# A minibinder for a Legionella dehydrogenase

Our target was a D-isomer specific 2-hydroxyacid dehydrogenase from Legionella. The site combined a hydrophobic patch, built from loops and a neighbouring helix, with a rim of polar and charged residues.

The target sequence: MTPTVYLSNQFIQPILPLLLPEWQVISGWEEKSHLDKIKVTALATTVWDRIDESFLSQFPNLQFISHLGIGTDNIDKNYLKKNQITLVSQPHAGVHDTAELAITLMLSLSRKIIANDRYTRANHWIDGKPRFLGNHVSGKRLGLVGLGQIGLTIAKFADALNMNIAYTARNKKECAYYYYPDVKALASNSDILILCCSANADSHHLIDKAVLEHLGPLGYLINVARGSIVDQDALIDALTNNIIAGAGLDVFSNEPEVPLKLRQLDNVILSPHMGSSTRENLNSMFQLQAQQLNHYMESASSQRIAIESPV

The starting binder, of 70 residues: MLGPRNSEEIKEILRHAMKAFEEFAKEKGIPPEYVEGYREAYVDNLDLPPEELQEKLLDFFLLFFALRNH

Co-folded model of the target and the binder:
């Protein structure tokens, strides 16, 4: 059977030159695609597609889906399980980029870059108005909430900045960084607390009023993970009343809405969920999708060769 | 490197993406006035050079990618 991949969306055309030449390709946006759907053994999909039972049933010989994205909520996973269809997504897309943004927020907050840029553009320097003094991060204590791929990448950057690194996670990791099993204990021993853990029932409002009080009036909170990890009302109160010194936030409880109270605070830096929003990450996502498809083809070919060669 | 696309291909992809975003926004209860703003930003006034249309396309994908994972 000639391996045939169906591209569900014109957006992913950039994978075409990356596919092995043995792939037969059907473009799902062209009218002729209906005639050859029986031949399809693989799908290349995106977060824009509706991959429900009605769509999937068009492909009776489907074995594999390569999904351009982290989340798979647009895919009927019950259908895939029933029909023994393998799904591969990109759960770690943007790891490096998100870690870079965490460091960017931390350094920008510590060095008062946003405030001093506004000051300079407003021509306040000629008027002799006070500048906004910052702090260096060297020698400061960095607490990482989560030590997955993002947390480890942040730790590598923070090592280069001569920071003292500690973390919390569900389980102690095999690493040189100091482990706290309790987030309050981590916060008490941190000058800067960076959130880079998964969002789930156990992390919902993990950062509450008590944790913010333990971080303290000189502490900074950086969130590049998910808004649900922080009790946002408690955070707004802590920032307003100087329970903590400031925050750098890329995520919010009710995106794309950001509360007016938060937007009016001078001790916070805000970005609109940009953690994975780089051209390099998108290009890497196309490369990975092609790699997943090519790997599937090579694995399927190896199985046929192994069956046909009984030695 | 993202390959070149002609302007009409980009416009068609953006219109498809906006339709998908509208369905997603309804599911998530995103207010209609925000959705209209996004339509204005990403689908209206598409008489632009291919490079600028390509930038809109990349931005919209990454925005949708971020919001769907919220």
């Amino acid at each position: 059977m000639t391996p045939t991949v169906y591209l569900s969306n014109q957006f992913i055309q950039p994978i075409l030159p990356l596919l092995l030449p043995e792939w037969q390709v059907i473009s799902g946006w062209e009218e002729k695609s209906h005639l050859d759907k029986i031949k399809v053994t693989a799908l290349a999909t995106t977060v824009w597609d509706r991959i429900d039972e009605s769509f999937l049933s068009q492909f009776p010989n489907l074995q594999f889906i390569s999904h351009l994205g982290i989340g798979t909520d647009n895919i009927d996973k019950n259908y895939l399980k029933k029909n023994q269809i393998t799904l591969v997504s990109q759960p770690h897309a943007g790891v490096h980029d998100t870690a870079e943004l965490a460091i960017t927020l931390m350094l920008s907050l510590s060095r008062k870059i946003i405030a001093n840029d506004r000051y300079t553009r407003a021509n306040h320097w000629i008027d002799g108005k006070p500048r906004f003094l910052g702090n260096h991060v060297s020698g400061k204590r960095l607490g990482l909430v989560g030590l997955g791929q993002i947390g480890l990448t942040i730790a590598k950057f923070a090592d280069a900045l001569n920071m003292n690194i500690a973390y919390t996670a569900r389980n102690k990791k095999e690493c040189a960084y100091y482990y706290y099993p309790d987030v309050k204990a981590l916060a008490s021993n941190s000058d800067i607390l960076i959130l880079c853990c998964s969002a789930n029932a156990d992390s919902h409002h993990l950062i509450d009023k008590a944790v913010l009080e333990h971080l303290g009036p000189l502490g900074y909170l950086i969130n590049v993970a998910r808004g649900s990890i922080v009790d946002q009302d408690a955070l707004i109160d802590a920032l307003t009343n100087n329970i903590i010194a400031g925050a750098g936030l890329d995520v919010f409880s009710n995106e794309p809405e950001v509360p007016l109270k938060l937007r009016q605070l001078d001790n916070v830096i805000l970005s609109p969920h940009m953690g994975s929003s780089t051209r390099e990450n998108l290009n890497s996502m196309f490369q990975l999708q092609a790699q997943q498809l090519n790997h599937y083809m090579e694995s399927a070919s190896s199985q046929r060769i192994a069956i046909e060669s009984p030695v | 490197m993202l390959g070149p696309r002609n302007s009409e291909e980009i416009k068609e992809i953006l219109r498809h993406a906006m339709k998908a975003f509208e369905e997603f926004a309804k599911e998530k209860g995103i207010p209609p006035e925000y959705v209209e703003g996004y339509r204005e930003a990403y689908v209206d006034n598409l008489d632009l050079p291919p490079e600028e249309l390509q930038e809109k396309l990349l931005d919209f994908f990454l925005l949708f990618f971020a919001l769907r994972n919220h």

Every structure and binding outcome here was predicted by computation; none was measured.

At the start, the binder's third helix lay across target F11, W48 and L282, with its first helix and N-terminal loop alongside. Each mutant was made from, and compared with, the best design so far, which I'll call the reference. Mutations always belong to the binder, and I'll label target residues as we go.

1. We begin with Y38I in helix 2 and L67M in helix 3, where the original residues only grazed target P256 and E255, respectively. Per the model, the pair probably impaired recognition of the target. The mutant could not be placed reliably, so the contacts offered no explanation.

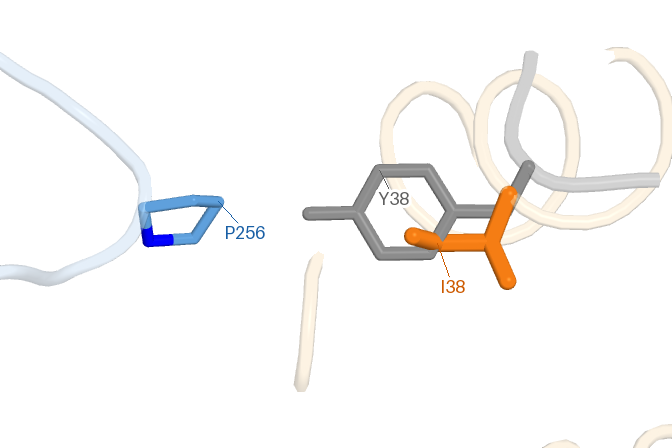
Y38I near target P256, with the old side chain gray, the new one orange and the target blue. Each close-up shows one of several predicted models, with close polar atoms joined by dashes; a bond that most other predictions lack is treated as absent in the text.

2. Next came R5L, L62F and H70S. In the N-terminal loop, R5 touched target P14 and hydrogen-bonded to the target's F11 backbone; L62 in helix 3 met target S277, and terminal H70 brushed target R226 and E255. Predicted binding improved greatly, and this became the reference. F62 spread across target S276, S277, T278 and L282, while L5 met target Q13 and S70 met target E255. The ring plausibly filled space that leucine had left open, though any of the three mutations could have contributed.

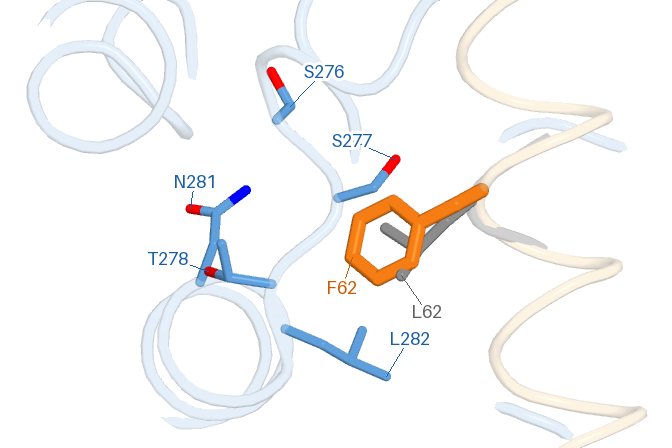
L62F beside target S276, S277, T278 and L282.

3. F61L and F62S replaced that ring and its neighbour, F61, which sat among target F11, V47, W48, L68, L282 and M285. Modelled binding was far weaker than the reference's. The binder shifted, with L61 reaching only target F11 and F286, and S62 only target S277. The smaller side chains probably left the hydrophobic patch underfilled.

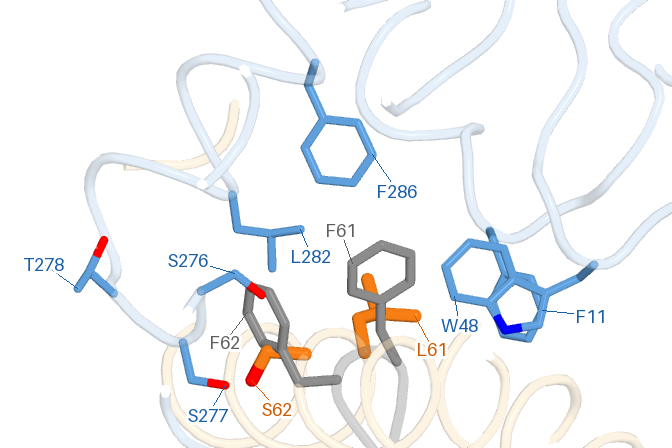
F61L and F62S with target F11, W48, S277, L282 and F286.

4. Now take L2F and I30A, at loop residues that rested on target F286 and P256, respectively. Together they sharply impaired predicted binding. F2 added target F11 and L282 to its contacts, while A30 lost hold of the target. Either the lost packing or an awkward fit for the ring may have been responsible.

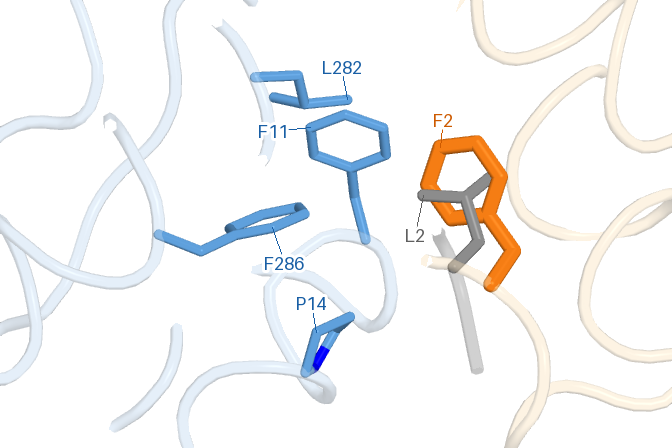
L2F among target F11, P14, L282 and F286.

5. L58R and S70D changed a helix 3 leucine skimming target R279 and L282, and the serine against target E255. Binding afterwards was reduced, in the prediction. D70 formed a salt bridge with target R226, but binder N69 lost its backbone hydrogen bond to that arginine. R58 also brought positive charge close to target R279, a likely source of repulsion.

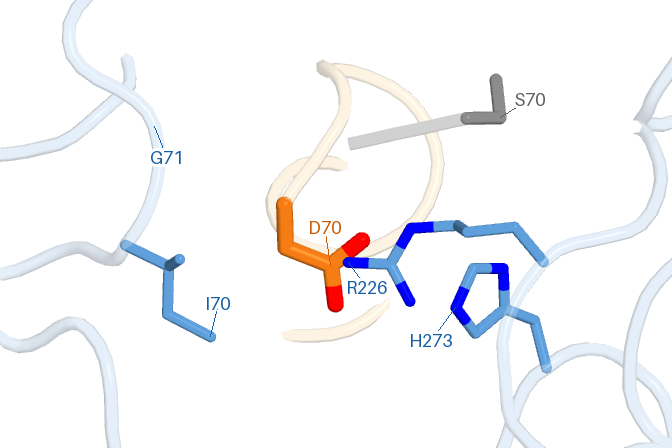
S70D near target R226 and H273, with the old binder laid onto the new pose.

6. E12Q and H16Q, in helix 1, came with S70R. E12 hydrogen-bonded to target Q10, H16 had no consistent partner, and S70 lay against target E255. This mutant was expected to bind much more weakly than the reference. R70 hydrogen-bonded to the target's E255 backbone, but Q12 and Q16 merely brushed target Q10 and N9. Binder I30 and L67 also left target P256, so the scattered losses perhaps outweighed the new bond.

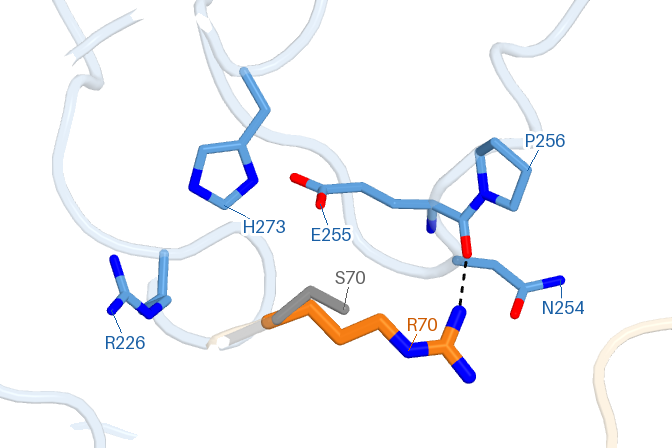
S70R with target R226, E255 and P256.

7. Then came E9Y, I13V and S70K. In helix 1, E9 hydrogen-bonded to target Q13 and I13 nestled against target Q10, F11 and W48; S70 touched target E255. Per the model, recognition probably suffered severely. No dependable pose emerged, so blaming the shorter valine would be only a guess.

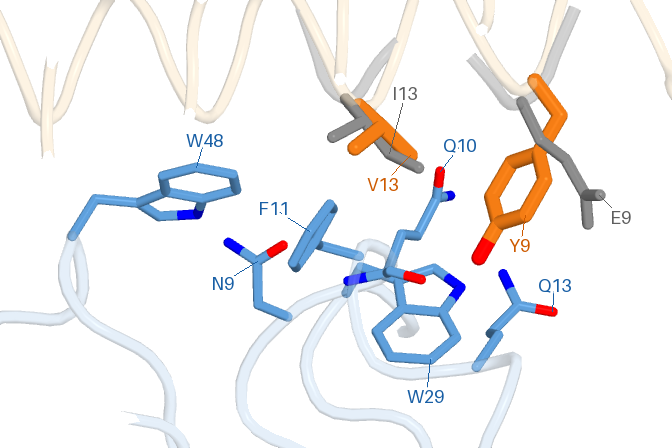
I13V and E9Y near target Q10, F11, Q13 and W48, with the mutant laid onto the earlier design's pose.

8. E27S, E55W and R68E altered three charges. E27 in helix 1 grazed target R50; in helix 3, E55 formed a salt bridge with target R279, while R68 touched target N74 and hydrogen-bonded to the target's V47 backbone. Computed binding worsened greatly. S27 had no stable partner, and W55 and E68 made only glancing contacts. Losing polar anchors at both ends of helix 3 was the likely cost.

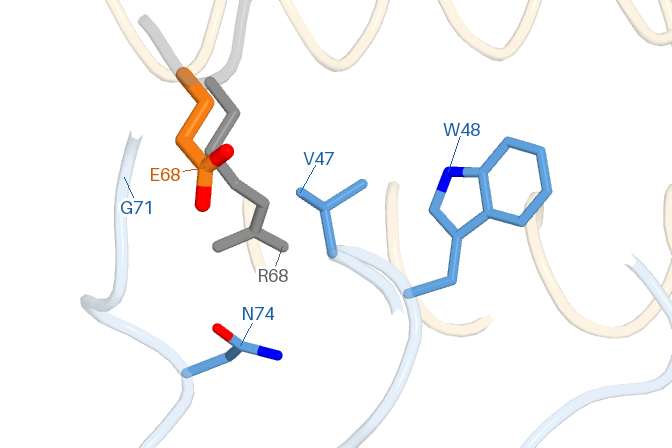
R68E beside target V47, G71 and N74.

9. Y34N changed a helix 2 residue lightly touching target P256 and E257, and F61M changed the ring in the hydrophobic patch. Predicted binding was weaker than the reference's. N34 made no lasting contact, and M61 kept target F11, W48 and L282 but lost target V47, L68 and M285. A flexible chain apparently filled this space less well than a ring.

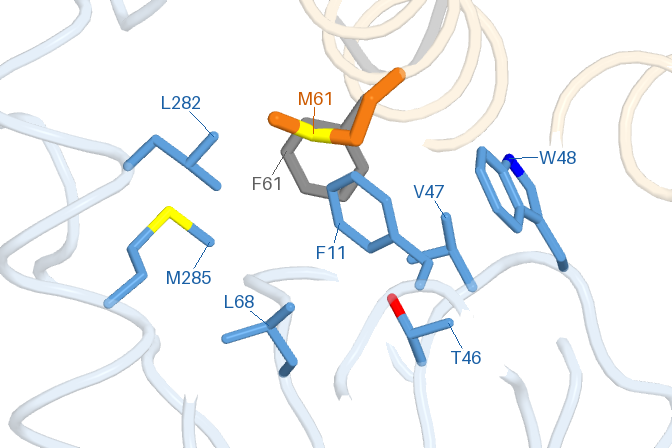
F61M among target F11, V47, W48, L68, L282 and M285.

10. Consider E9N and R68N, at the residues that hydrogen-bonded to target Q13 and the target's V47 backbone. The pair badly impaired modelled binding. Binder N9 found a substitute bond to target Q10, but N68 scarcely reached target V47 and G71. Asparagine was probably too short to do the arginine's job.

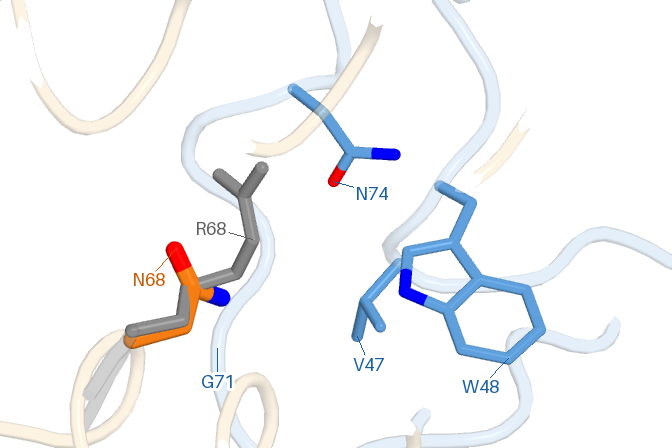
R68N beside target V47, G71 and N74.

11. P4I and L58I changed a loop proline resting on target P14 and the leucine skimming target R279 and L282. Binding afterwards was predicted to improve, and this became the reference. I4 reached target P14 and P17, I58 settled against target L282, and binder M1 gained target P14 and L18. Closer hydrophobic packing at either position could explain the gain.

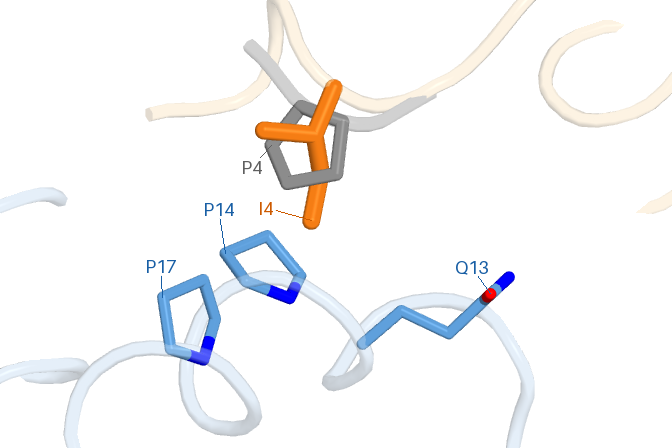
P4I with target Q13, P14 and P17.

12. H16E came with F65Q. In this reference, H16 hydrogen-bonded to target N9, and F65 in helix 3 lay on target G69, I70 and M285. The mutant was expected to bind more strongly, and both mutations were carried forward. E16 only grazed target Q10, whereas Q65 contacted target V47 and I70 and hydrogen-bonded to the latter's backbone. Glutamine may have suited this loop by satisfying a backbone group, which phenylalanine could not do.

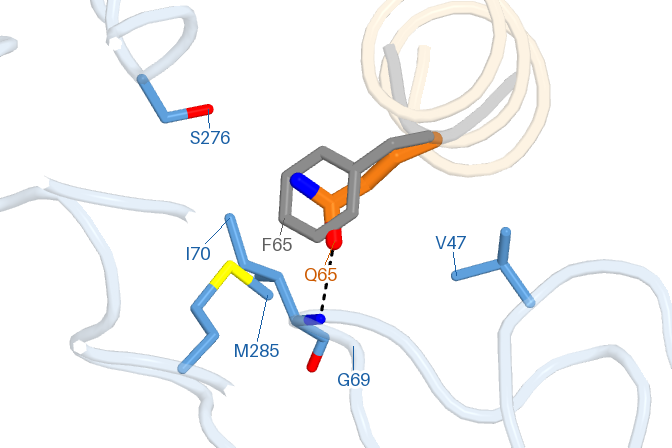
F65Q among target V47, G69, I70 and M285.

13. E16I and E55K removed the glutamates that grazed target Q10 and paired with target R279. Per the model, they probably weakened recognition. I16 hardly touched target N9, and K55 stayed near target R279 without a salt bridge. The charge reversal seemed the simplest explanation, although binder E12 and Y34 also lost hydrogen bonds.

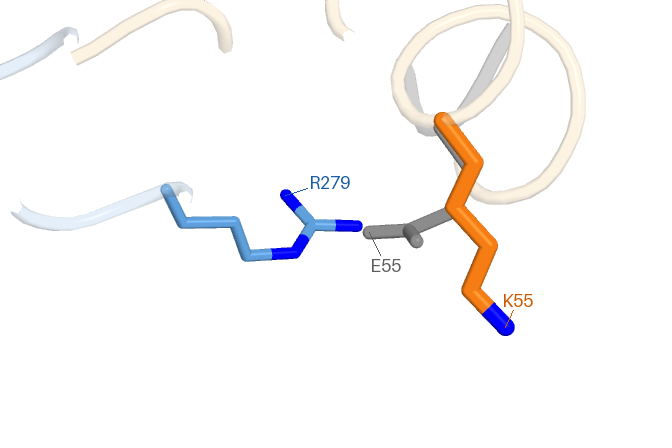
E55K beside target R279.

14. Next were I13L, F64Q and L67V. I13 touched target Q10, F11 and W48; in helix 3, F64 covered target V47 and W48, and L67 met target E255 and P256. Computed binding fell steeply. L13 lost target W48, Q64 kept only that tryptophan, and V67 lost steady contact. Thinner hydrophobic cover around target W48 plausibly contributed.

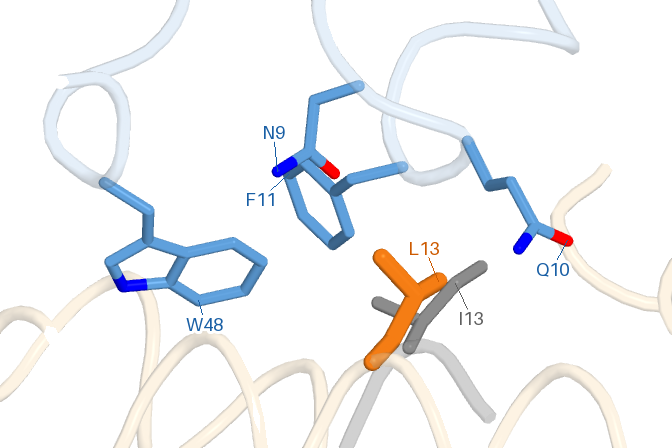
I13L with target Q10, F11 and W48.

15. I58E, F61M and Q65M ran along helix 3, where the old residues met target L282, the hydrophobic patch and the target's I70 backbone, respectively. Predicted binding was weaker than the reference's. E58 gained a salt bridge with target R279, but M61 lost target V47 and L68, and M65 lacked glutamine's hydrogen bond. The new bridge presumably could not cover those losses.

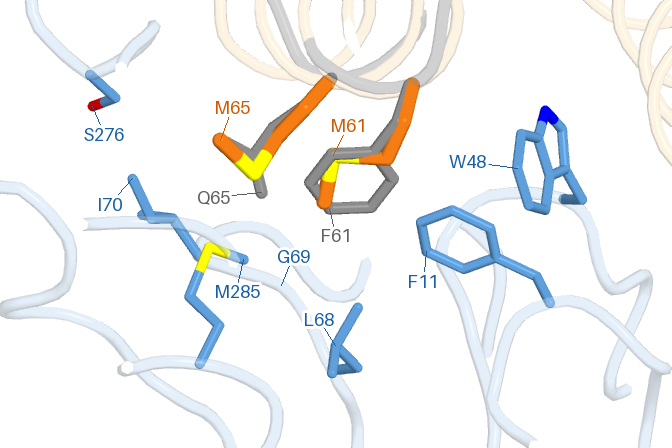
F61M and Q65M among target F11, W48, L68, I70 and M285.

16. Now take F61M and F62Y, at the rings lying in the hydrophobic patch and against target S276, S277, T278 and L282. The pair impaired modelled binding. Y62 added hydrogen bonds to the target backbone at S276, T278 and L282, but M61 again lost target V47, L68 and M285. The methionine was the likelier culprit, though tyrosine was never tested alone.

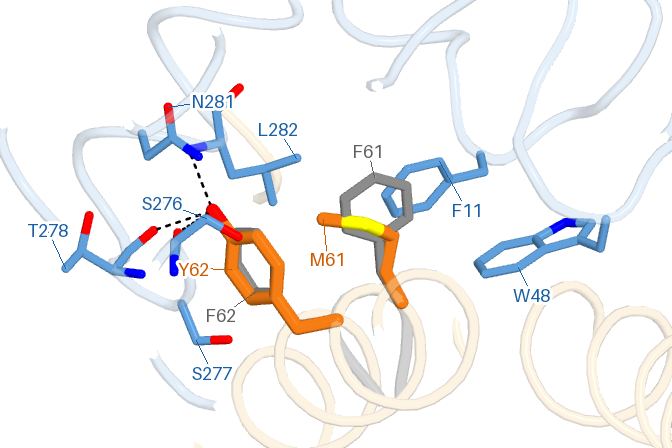
F62Y and F61M with target F11, W48, S276, T278 and L282.

The best design was therefore mutant 12, carrying P4I, R5L, H16E, L58I, L62F, F65Q and H70S. It was predicted to bind far better than the start, with a confidently modelled interface.

Its sequence: MLGILNSEEIKEILREAMKAFEEFAKEKGIPPEYVEGYREAYVDNLDLPPEELQEKLIDFFFLFQALRNS

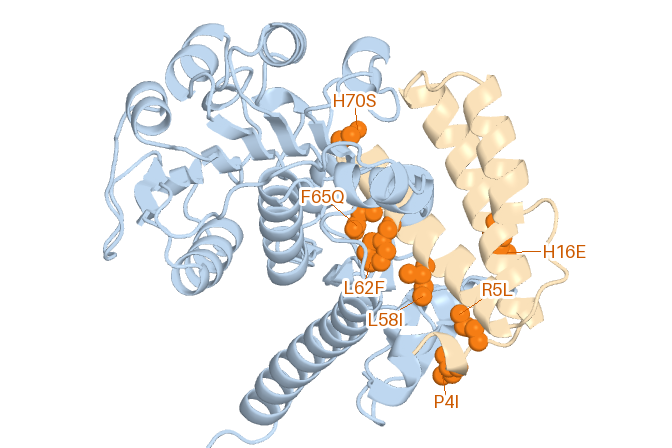
The final complex, with the target pale blue, the binder pale orange and side chains that differ from the start as orange spheres.

So what did this target want? Mutations always came in groups, so each lesson about a single position is an inference. At the centre, the predictions favored phenylalanine at binder position 61 for the hydrophobic patch and at 62 for the target's S276 to T278 loop, with I13 and F64 covering target W48. Around them, they favored aliphatic side chains: L2, I4 and L5 in the N-terminal loop, I58 against target L282, and I30 and L67 near target P256.

At the rim, the predictions favored E55 opposite target R279, E12 beside target Q10, Q65 and R68 reaching the target backbone, and a small serine at 70. They argued against leucine or methionine at 61, a charge at 58 or 70, and giving up the acid at 55 or the long arginine at 68. A new hydrogen bond or salt bridge generally did not rescue predicted binding when established contacts were lost with it.